# Editing a nanobody against holo-[acyl-carrier-protein] synthase

Our target was holo-[acyl-carrier-protein] synthase from Enterobacterales, with this sequence: MRQEKEMSIIGLGVDLIKIERIRKIIFVYKNKFARRILSKREWIEYQNYKKDKAEFLAKRFSVKEAVSKALGTGMSSGIFFNQIEILHEKNTGKPILNPLGNLKLFFKKLGIHNTMISISDEKNYAFSIVTMEK

Our starting binder was a nanobody of 118 residues: QVQLQESGGGLVQAGGSLRLSCAASGSINSDTVFGWYRQAPGKEREFVAAITHEGITAYADSVKGRFTISRDNAKNTVYLQMNSLKPEDTAVYYCAVIDLTPSRQYYWGQGTQVTVSS

Folding the sequences together gives this model.
């Protein structure tokens, strides 16, 4: 059943994933997983990341899952995780969604003007919440 | 249908504290996330904090260390303890609940005003 009380909100998505699950995927698949889910700029950031790379990928995977859930269509509409580019504001570090390729067109079609993103890690989980407004 | 009711807002001086509450009534699944959002006049709504049923939290960077989210699962109630309040925290604060089941239902409260004077 869908929300009906908040008129400007068009989607809300949440994802929670264990960082250890991502670490196991990296152990098995090395860079293949990261290359599937990261944009070109995120890949460069990942390669230069000096802390736990499993933490980096878990955060990116969880937020991209949350975006897909907020859109309500998932990946079946020709939208891929590497089109969901997560950047950070230079002064604040605030996460910003930069839609690429077909996702950019999809955002325009839906009239999405504001995307709120929170990405955190706690107790070995990556936790992301995404809210989209017209 | 879930109904959310925020309370605890008001006027407070900078440096002060407030505690917001949000009670959910109606049919609610145990696998939920509660969140707080806020909207200042002339600005877009922003995320403040969220908490899972298991107590895993997320905070906006602007409130981290000053605000604490908590929940009482037996009462289906979420709280936001706001300490060291700044004029920039002035906004209408909205409670949300997100059902994590495949239906992904979500609900919003009507909001409570927080005003921080300098």

The site lay mostly across the target's β-strands, where hydrophobic L12, V14, L16, F127 and I129 were joined by polar S118, S120, E122 and T131, with K69 on a helix nearby. The binder met it with its CDR loops, chiefly CDR2 and CDR3, and several framework residues. I'll number each chain sequentially, without an antibody numbering scheme.

Every structure and binding effect you'll hear about was computed, and none was measured. At each step, a script edited the running best, which to begin with was the starting design.

## 1. Y107W

Y107W was likely neutral for binding, relative to the running best. In the binder's CDR3, Y107 had no steady contact with the target, and the larger tryptophan only grazed target Q3. The extra ring surface apparently found little to bury, and the starting design stayed.

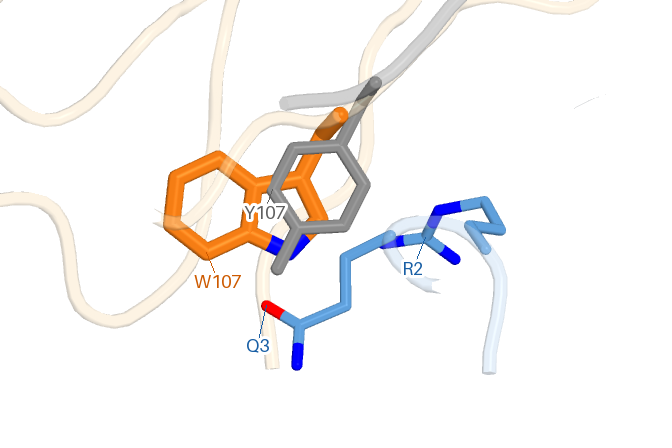
Y107W beside target R2 and Q3, with the old side chain gray, the new one orange and the target's residues blue. These views use one predicted model apiece and draw its polar contacts as dashes; some don't hold up in repeat predictions, and the text doesn't count them.

## 2. A58L

Per the model, A58L probably boosted affinity. In CDR2, the alanine had reached only target F127, whereas leucine lay against S118, I119, S120, F127, S128 and I129. Binder I56 lost its contact with F127, and binder T57 a backbone hydrogen bond to target E122. I infer that filling the space over these two strands outweighed those losses. A58L joined the running best.

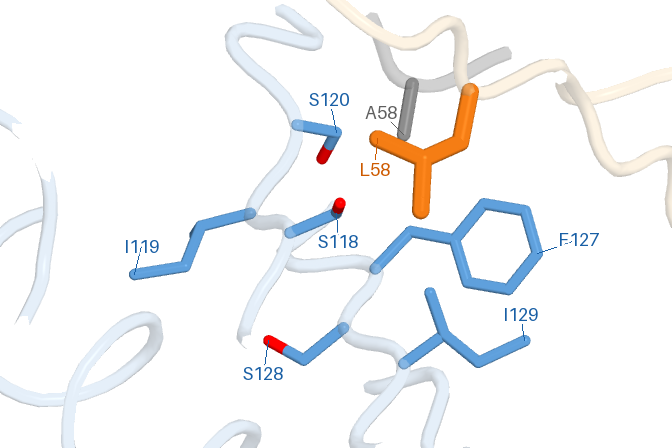
A58L with target S118, I119, S120, F127, S128 and I129.

## 3. T52D+L58T

Once T52D+L58T was introduced in CDR2, the predicted interaction weakened. Binder T52 had rested on target F127, but aspartate only brushed it and L16. Threonine at 58 made hydrogen bonds to target S118 and S120, yet kept close packing only with S118 and F127, and the binder shifted its pose. A charge beside hydrophobic residues could have hurt, as could the smaller side chain at 58; we can't separate them. Neither edit was kept.

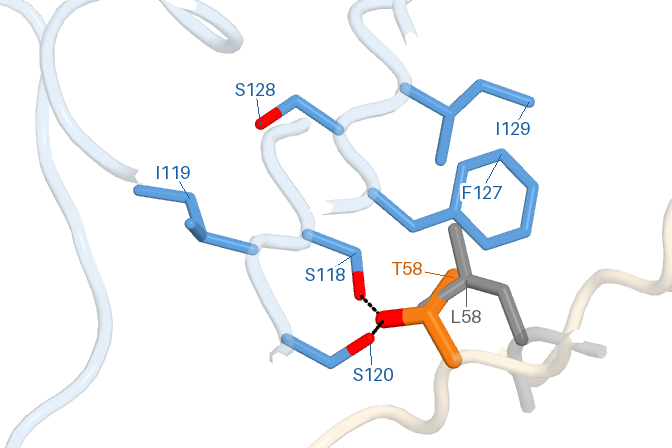
L58T with target S118, S120, F127 and neighboring residues.

## 4. T52P

With T52P, the predicted interface was about as good as that of the running best. Proline kept the contact with target F127 and added L16, which made sense for a compact, nonpolar ring. A few contacts elsewhere slipped, including binder Y37 with target L12, perhaps cancelling any gain. Threonine stayed.

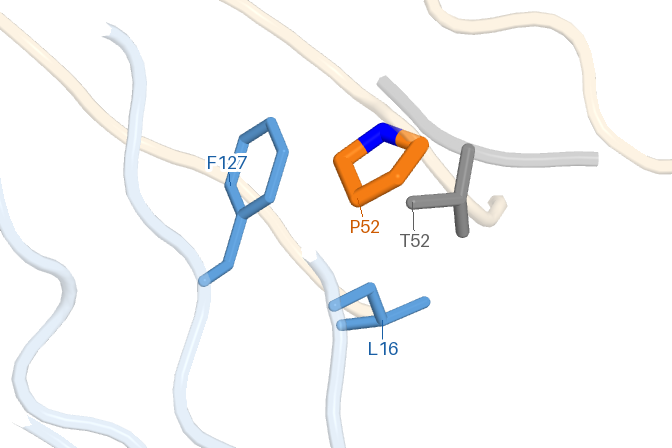
T52P with target L16 and F127.

## 5. R104Y+Q105V

The R104Y+Q105V variant came out as neither a stronger nor a weaker binder in the prediction. In CDR3, R104 had leaned on target K69. Tyrosine did too, while also meeting V14 and hydrogen bonding to the backbone of L12 and V14. Position 105 went from no steady contact to grazing target M1. But binder L100 lost its contact with V14, so this may have been an even trade. The pair was dropped.

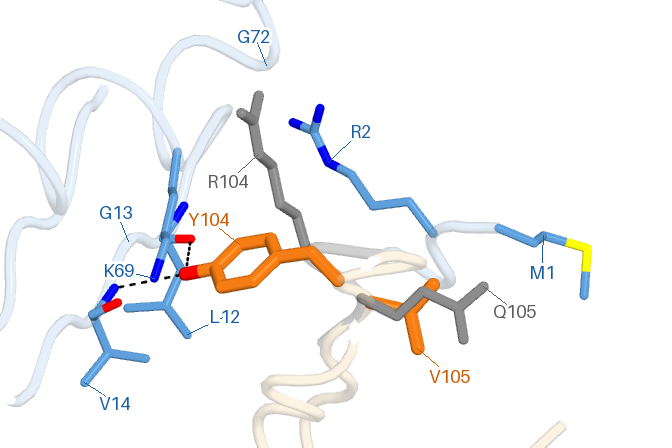
R104Y+Q105V with target residues including M1, L12, V14 and K69.

## 6. I56M+I98K

I56M+I98K was likely to be highly detrimental to binding. In CDR2, methionine kept the isoleucine's contacts with target L16 and Y125 but lost E122. In CDR3, lysine lay against target L12 and V14, as I98 had, and added a hydrogen bond to the L12 backbone. Binder R104 also came away from target K69.

Putting a charge against a hydrophobic patch tends to be costly, so I suspect the lysine, although neither edit was tested alone. Both were discarded.

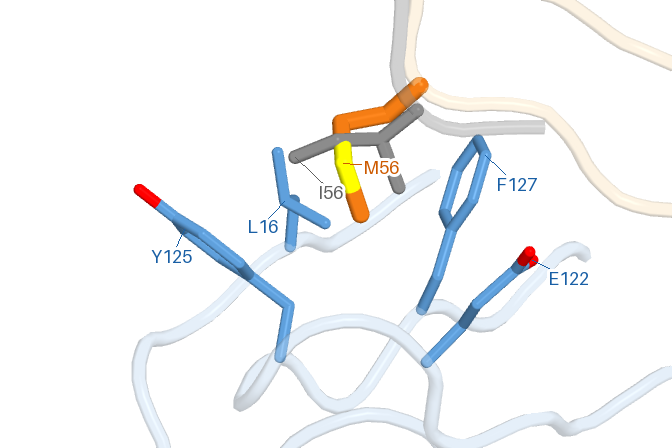
I56M with target L16, E122, Y125 and F127.

## 7. L100R

According to the model, L100R probably raised affinity. Here the contacts didn't explain the result: leucine and arginine at this CDR3 position both lay against target V14, while binder Y37 and E44 lost packing with target L12 and N114, respectively. L100R was carried forward alongside A58L.

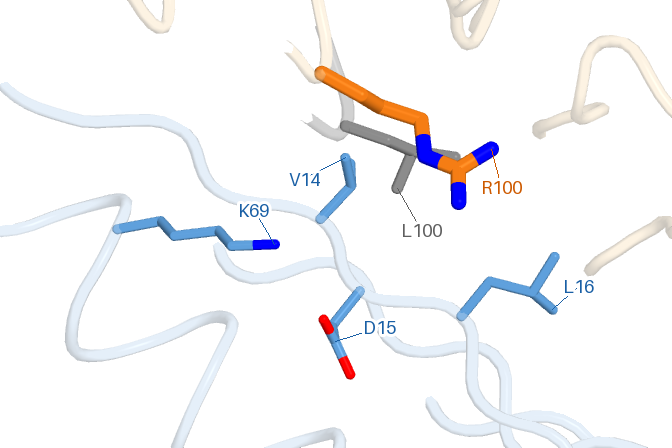
L100R with target V14, D15, L16 and K69.

## 8. R100L+R104N

With R100L+R104N in place, the modelled interaction persisted essentially unaltered. The restored leucine touched target V14 and now D15, and its backbone hydrogen bonded to K69. Asparagine at 104 kept the arginine's contact with K69 and added hydrogen bonds to the target backbone at L12 and K69. Those bonds may have offset the loss of R100, but that is an inference. The running best kept both arginines.

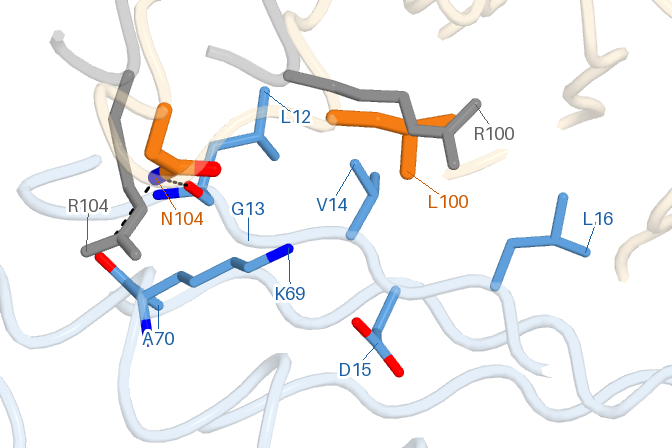
R100L+R104N with target residues including L12, V14, D15 and K69.

## 9. E54G

For E54G, the computed interface was likely on a par with the running best. This CDR2 glutamate had only skimmed target L16, and glycine made no steady contact. There was apparently little to lose by removing the side chain, and the running best stood.

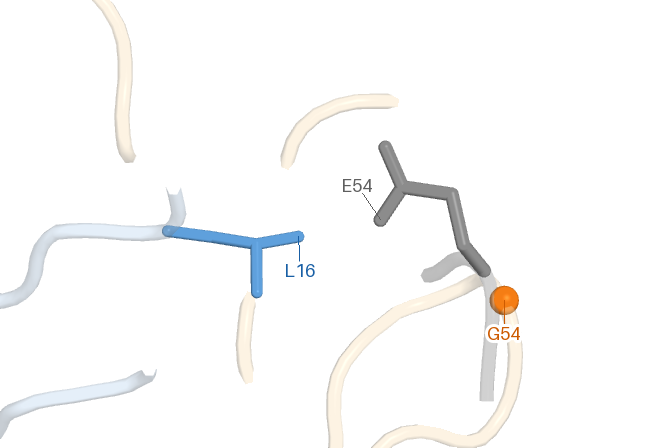
E54G near target L16.

## 10. T101L

Built from the running best, the T101L variant was predicted to bind about equally well. Neither side chain at this CDR3 position held a contact with the target, so the added hydrophobic surface had no partner. Next door, binder R100 gained a backbone hydrogen bond to target K69, with no evident benefit. The edit was left behind.

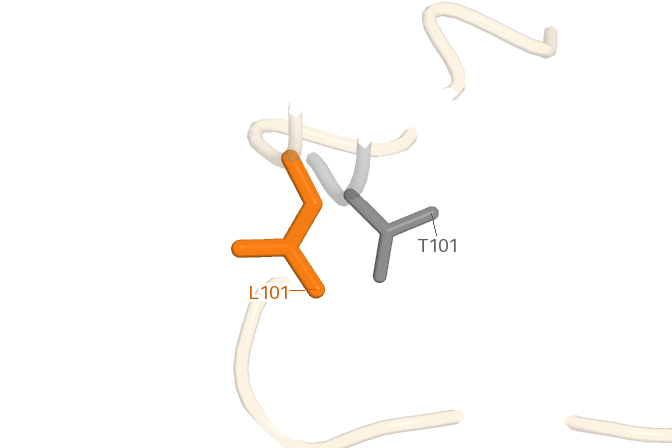
T101L, with no target residue close enough to be drawn.

## 11. V33Y+L58V

V33Y+L58V was expected to harm binding severely, relative to the running best. In CDR1, tyrosine met the same target residues as V33 had, V14 and F127, but with much more bulk. At 58, the shorter valine no longer reached target S128 or I129. Binder R100 also lost its contact with V14. Crowding at 33, a poorer fit at 58, or both could have been responsible. We kept neither edit.

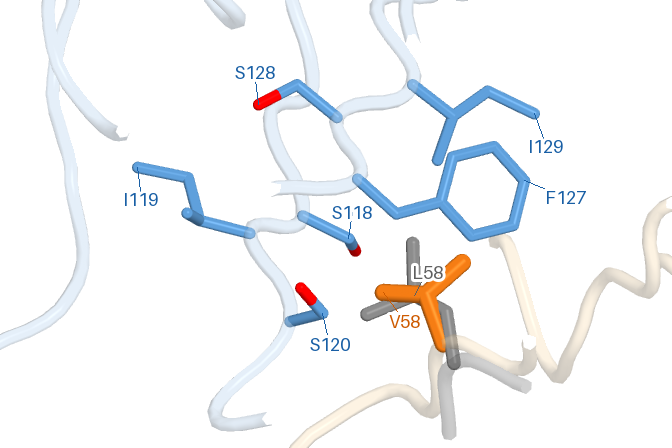
L58V with target S118, I119, S120, F127, S128 and I129.

## 12. L58F

Per the model, L58F probably lowered affinity, and by a large margin. Phenylalanine kept target S120 and F127, but gave up S118, I119, S128 and I129 for L16 and E122. The pose shifted, and binder Y37 lost its hydrogen bond to target T131. Binder T52 and I56 also came off target F127 and L16, respectively. My reading is that the ring was too large for the space leucine occupied. Leucine stayed.

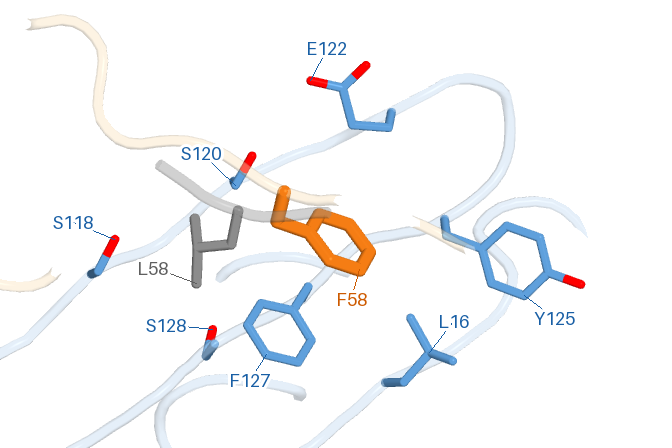
L58F with target residues including L16, S118, S120, E122 and F127.

## 13. Y107Q

After Y107Q was introduced, the predicted interaction held about level. Like the tyrosine, glutamine had no steady partner on the target. A few contacts appeared elsewhere, among them binder Y37 with target L12, but they brought no clear gain, and the edit wasn't retained.

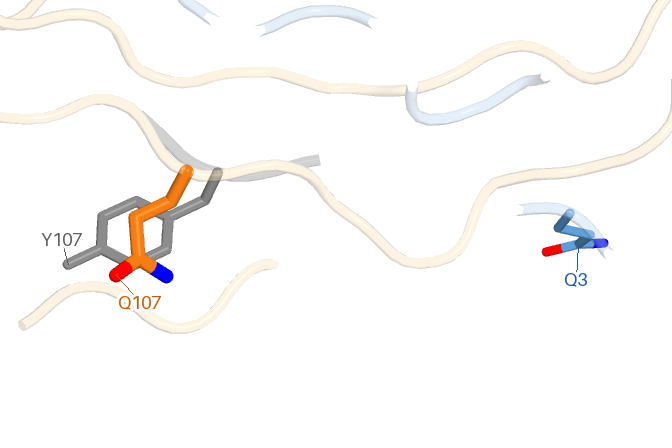
Y107Q near target Q3.

## 14. I51T

The interface computed for I51T roughly matched that of the running best. Isoleucine and threonine at this CDR2 position each made only glancing contact with target F127, which probably explains why the change in polarity mattered so little. The running best was unchanged.

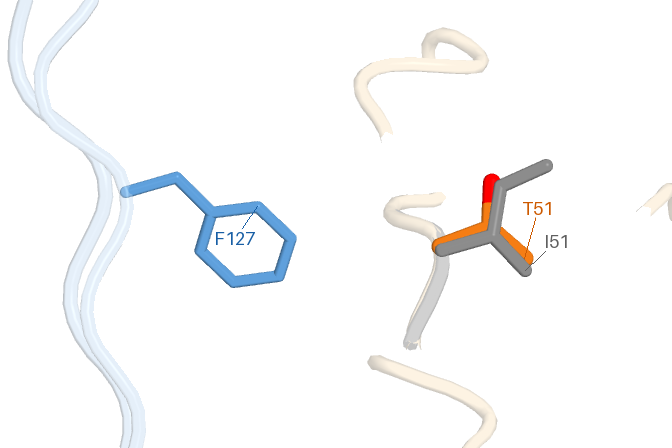
I51T near target F127.

## 15. E54G+L58N

The E54G+L58N variant was predicted to be a stronger binder than the running best. Glycine again gave up the faint contact with target L16. Asparagine at 58 lost the leucine's contacts with I119 and S128, but still lay against S118, S120, F127 and I129. It also hydrogen bonded to the S118 side chain and to the backbone of S118 and F127. Elsewhere, binder A50 gained contact with target I129, while binder K64 lost a salt bridge to target D121.

Remember that E54G alone had been neutral on this same background, which points to L58N as the likely source of the gain. Asparagine has much the same shape as leucine, so it could plausibly fill the space while satisfying the polar groups lining it. Both edits were carried forward.

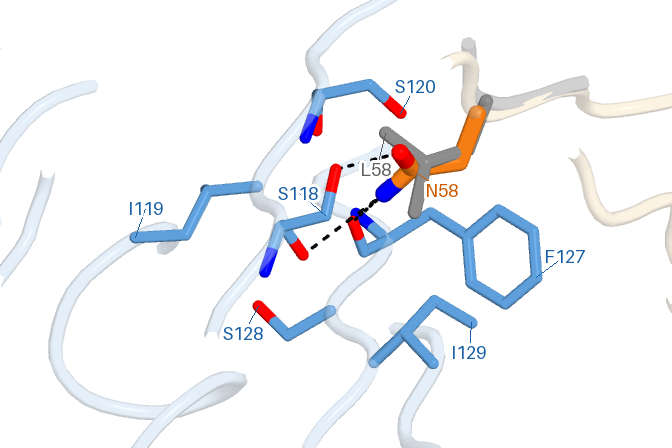
L58N with target S118, I119, S120, F127, S128 and I129.

## 16. Y59G

Y59G likely made no real difference to binding. This CDR2 tyrosine only brushed target S118, as did glycine, so the ring seemed to contribute little to the interface. Binder Y37 and R100 each lost a contact without evident cost. The tyrosine stayed.

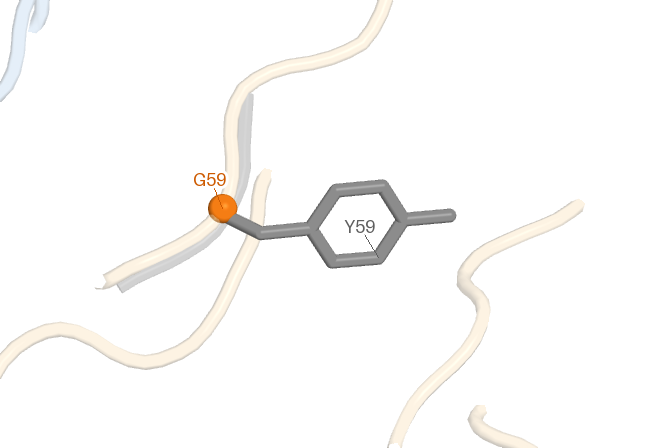
Y59G, with no target residue near enough to be shown.

## 17. I56V

In the model, I56V probably did not alter affinity. Valine, one carbon shorter, lost target K123 but kept the isoleucine's contacts with L16, E122, Y125 and F127. That apparently preserved the packing that mattered, and the running best remained as it was.

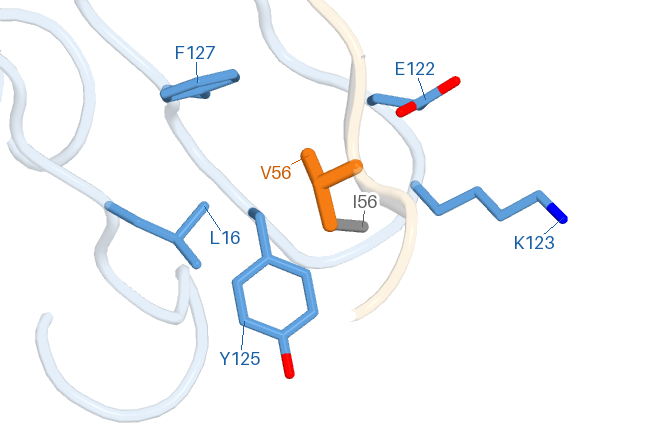
I56V with target L16, E122, K123, Y125 and F127.

## 18. Y107D

Once Y107D was in place, the computed interaction stayed much the same. Aspartate, like tyrosine, made no steady contact with the target. So even a negative charge was tolerated at this CDR3 position, presumably because it lay outside the working interface. It was not adopted.

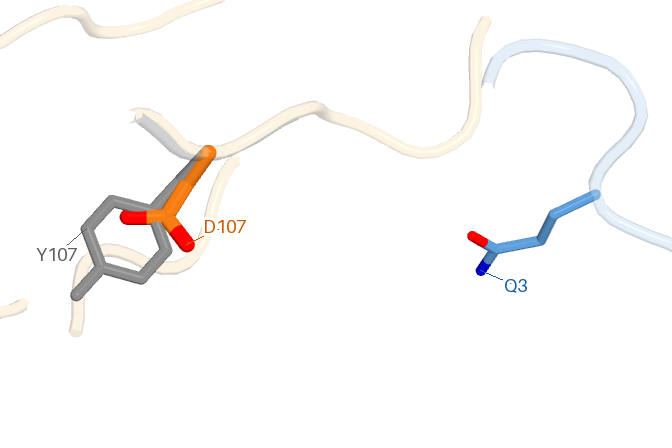
Y107D near target Q3.

## What this target wants

The best design overall came from step 15 and carried E54G+A58N+L100R relative to the start. It was predicted to bind far better than the starting design, with a confidently modelled interface.

Here is its sequence: QVQLQESGGGLVQAGGSLRLSCAASGSINSDTVFGWYRQAPGKEREFVAAITHGGITNYADSVKGRFTISRDNAKNTVYLQMNSLKPEDTAVYYCAVIDRTPSRQYYWGQGTQVTVSS

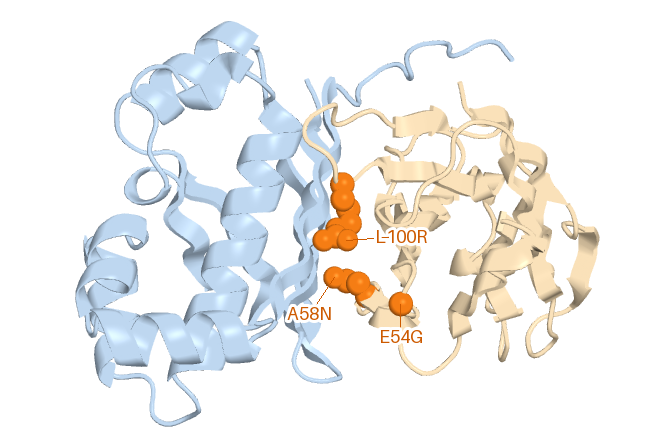
The whole final complex, with the target pale blue, the binder pale orange and the side chains that differ from the start as orange spheres.

So what did the predictions favor? At binder position 58, they favored a medium-sized side chain lying between target S118 and F127: leucine beat alanine, and asparagine, with its hydrogen bonds, appeared better still. Phenylalanine was strongly disfavored. Threonine and valine also appeared in poorer variants, though only alongside other edits.

Around that position, the favored designs covered target L12, V14, L16, F127 and I129 with compact, uncharged side chains at binder 33, 50, 52, 56 and 98. Proline was tolerated at 52, and valine at 56. I would be wary of charge at 52 or 98 and of bulk at 33, with the caveat that each came in a double edit. Arginine was preferred to leucine at 100 as a single edit, for unclear reasons, while 104 accepted different side chains against target K69 in paired edits.

Binder T57 hydrogen bonded to target S120 and E122. From the framework, Y37 bonded to target T131, R45 formed a salt bridge with E6, and F47 and W108 covered hydrophobic surface. None of these was edited, so their importance is inferred from contacts alone. Binder positions 51, 54, 59, 101 and 107 had little or no contact, and the predictions offered no reward for the changes made there alone.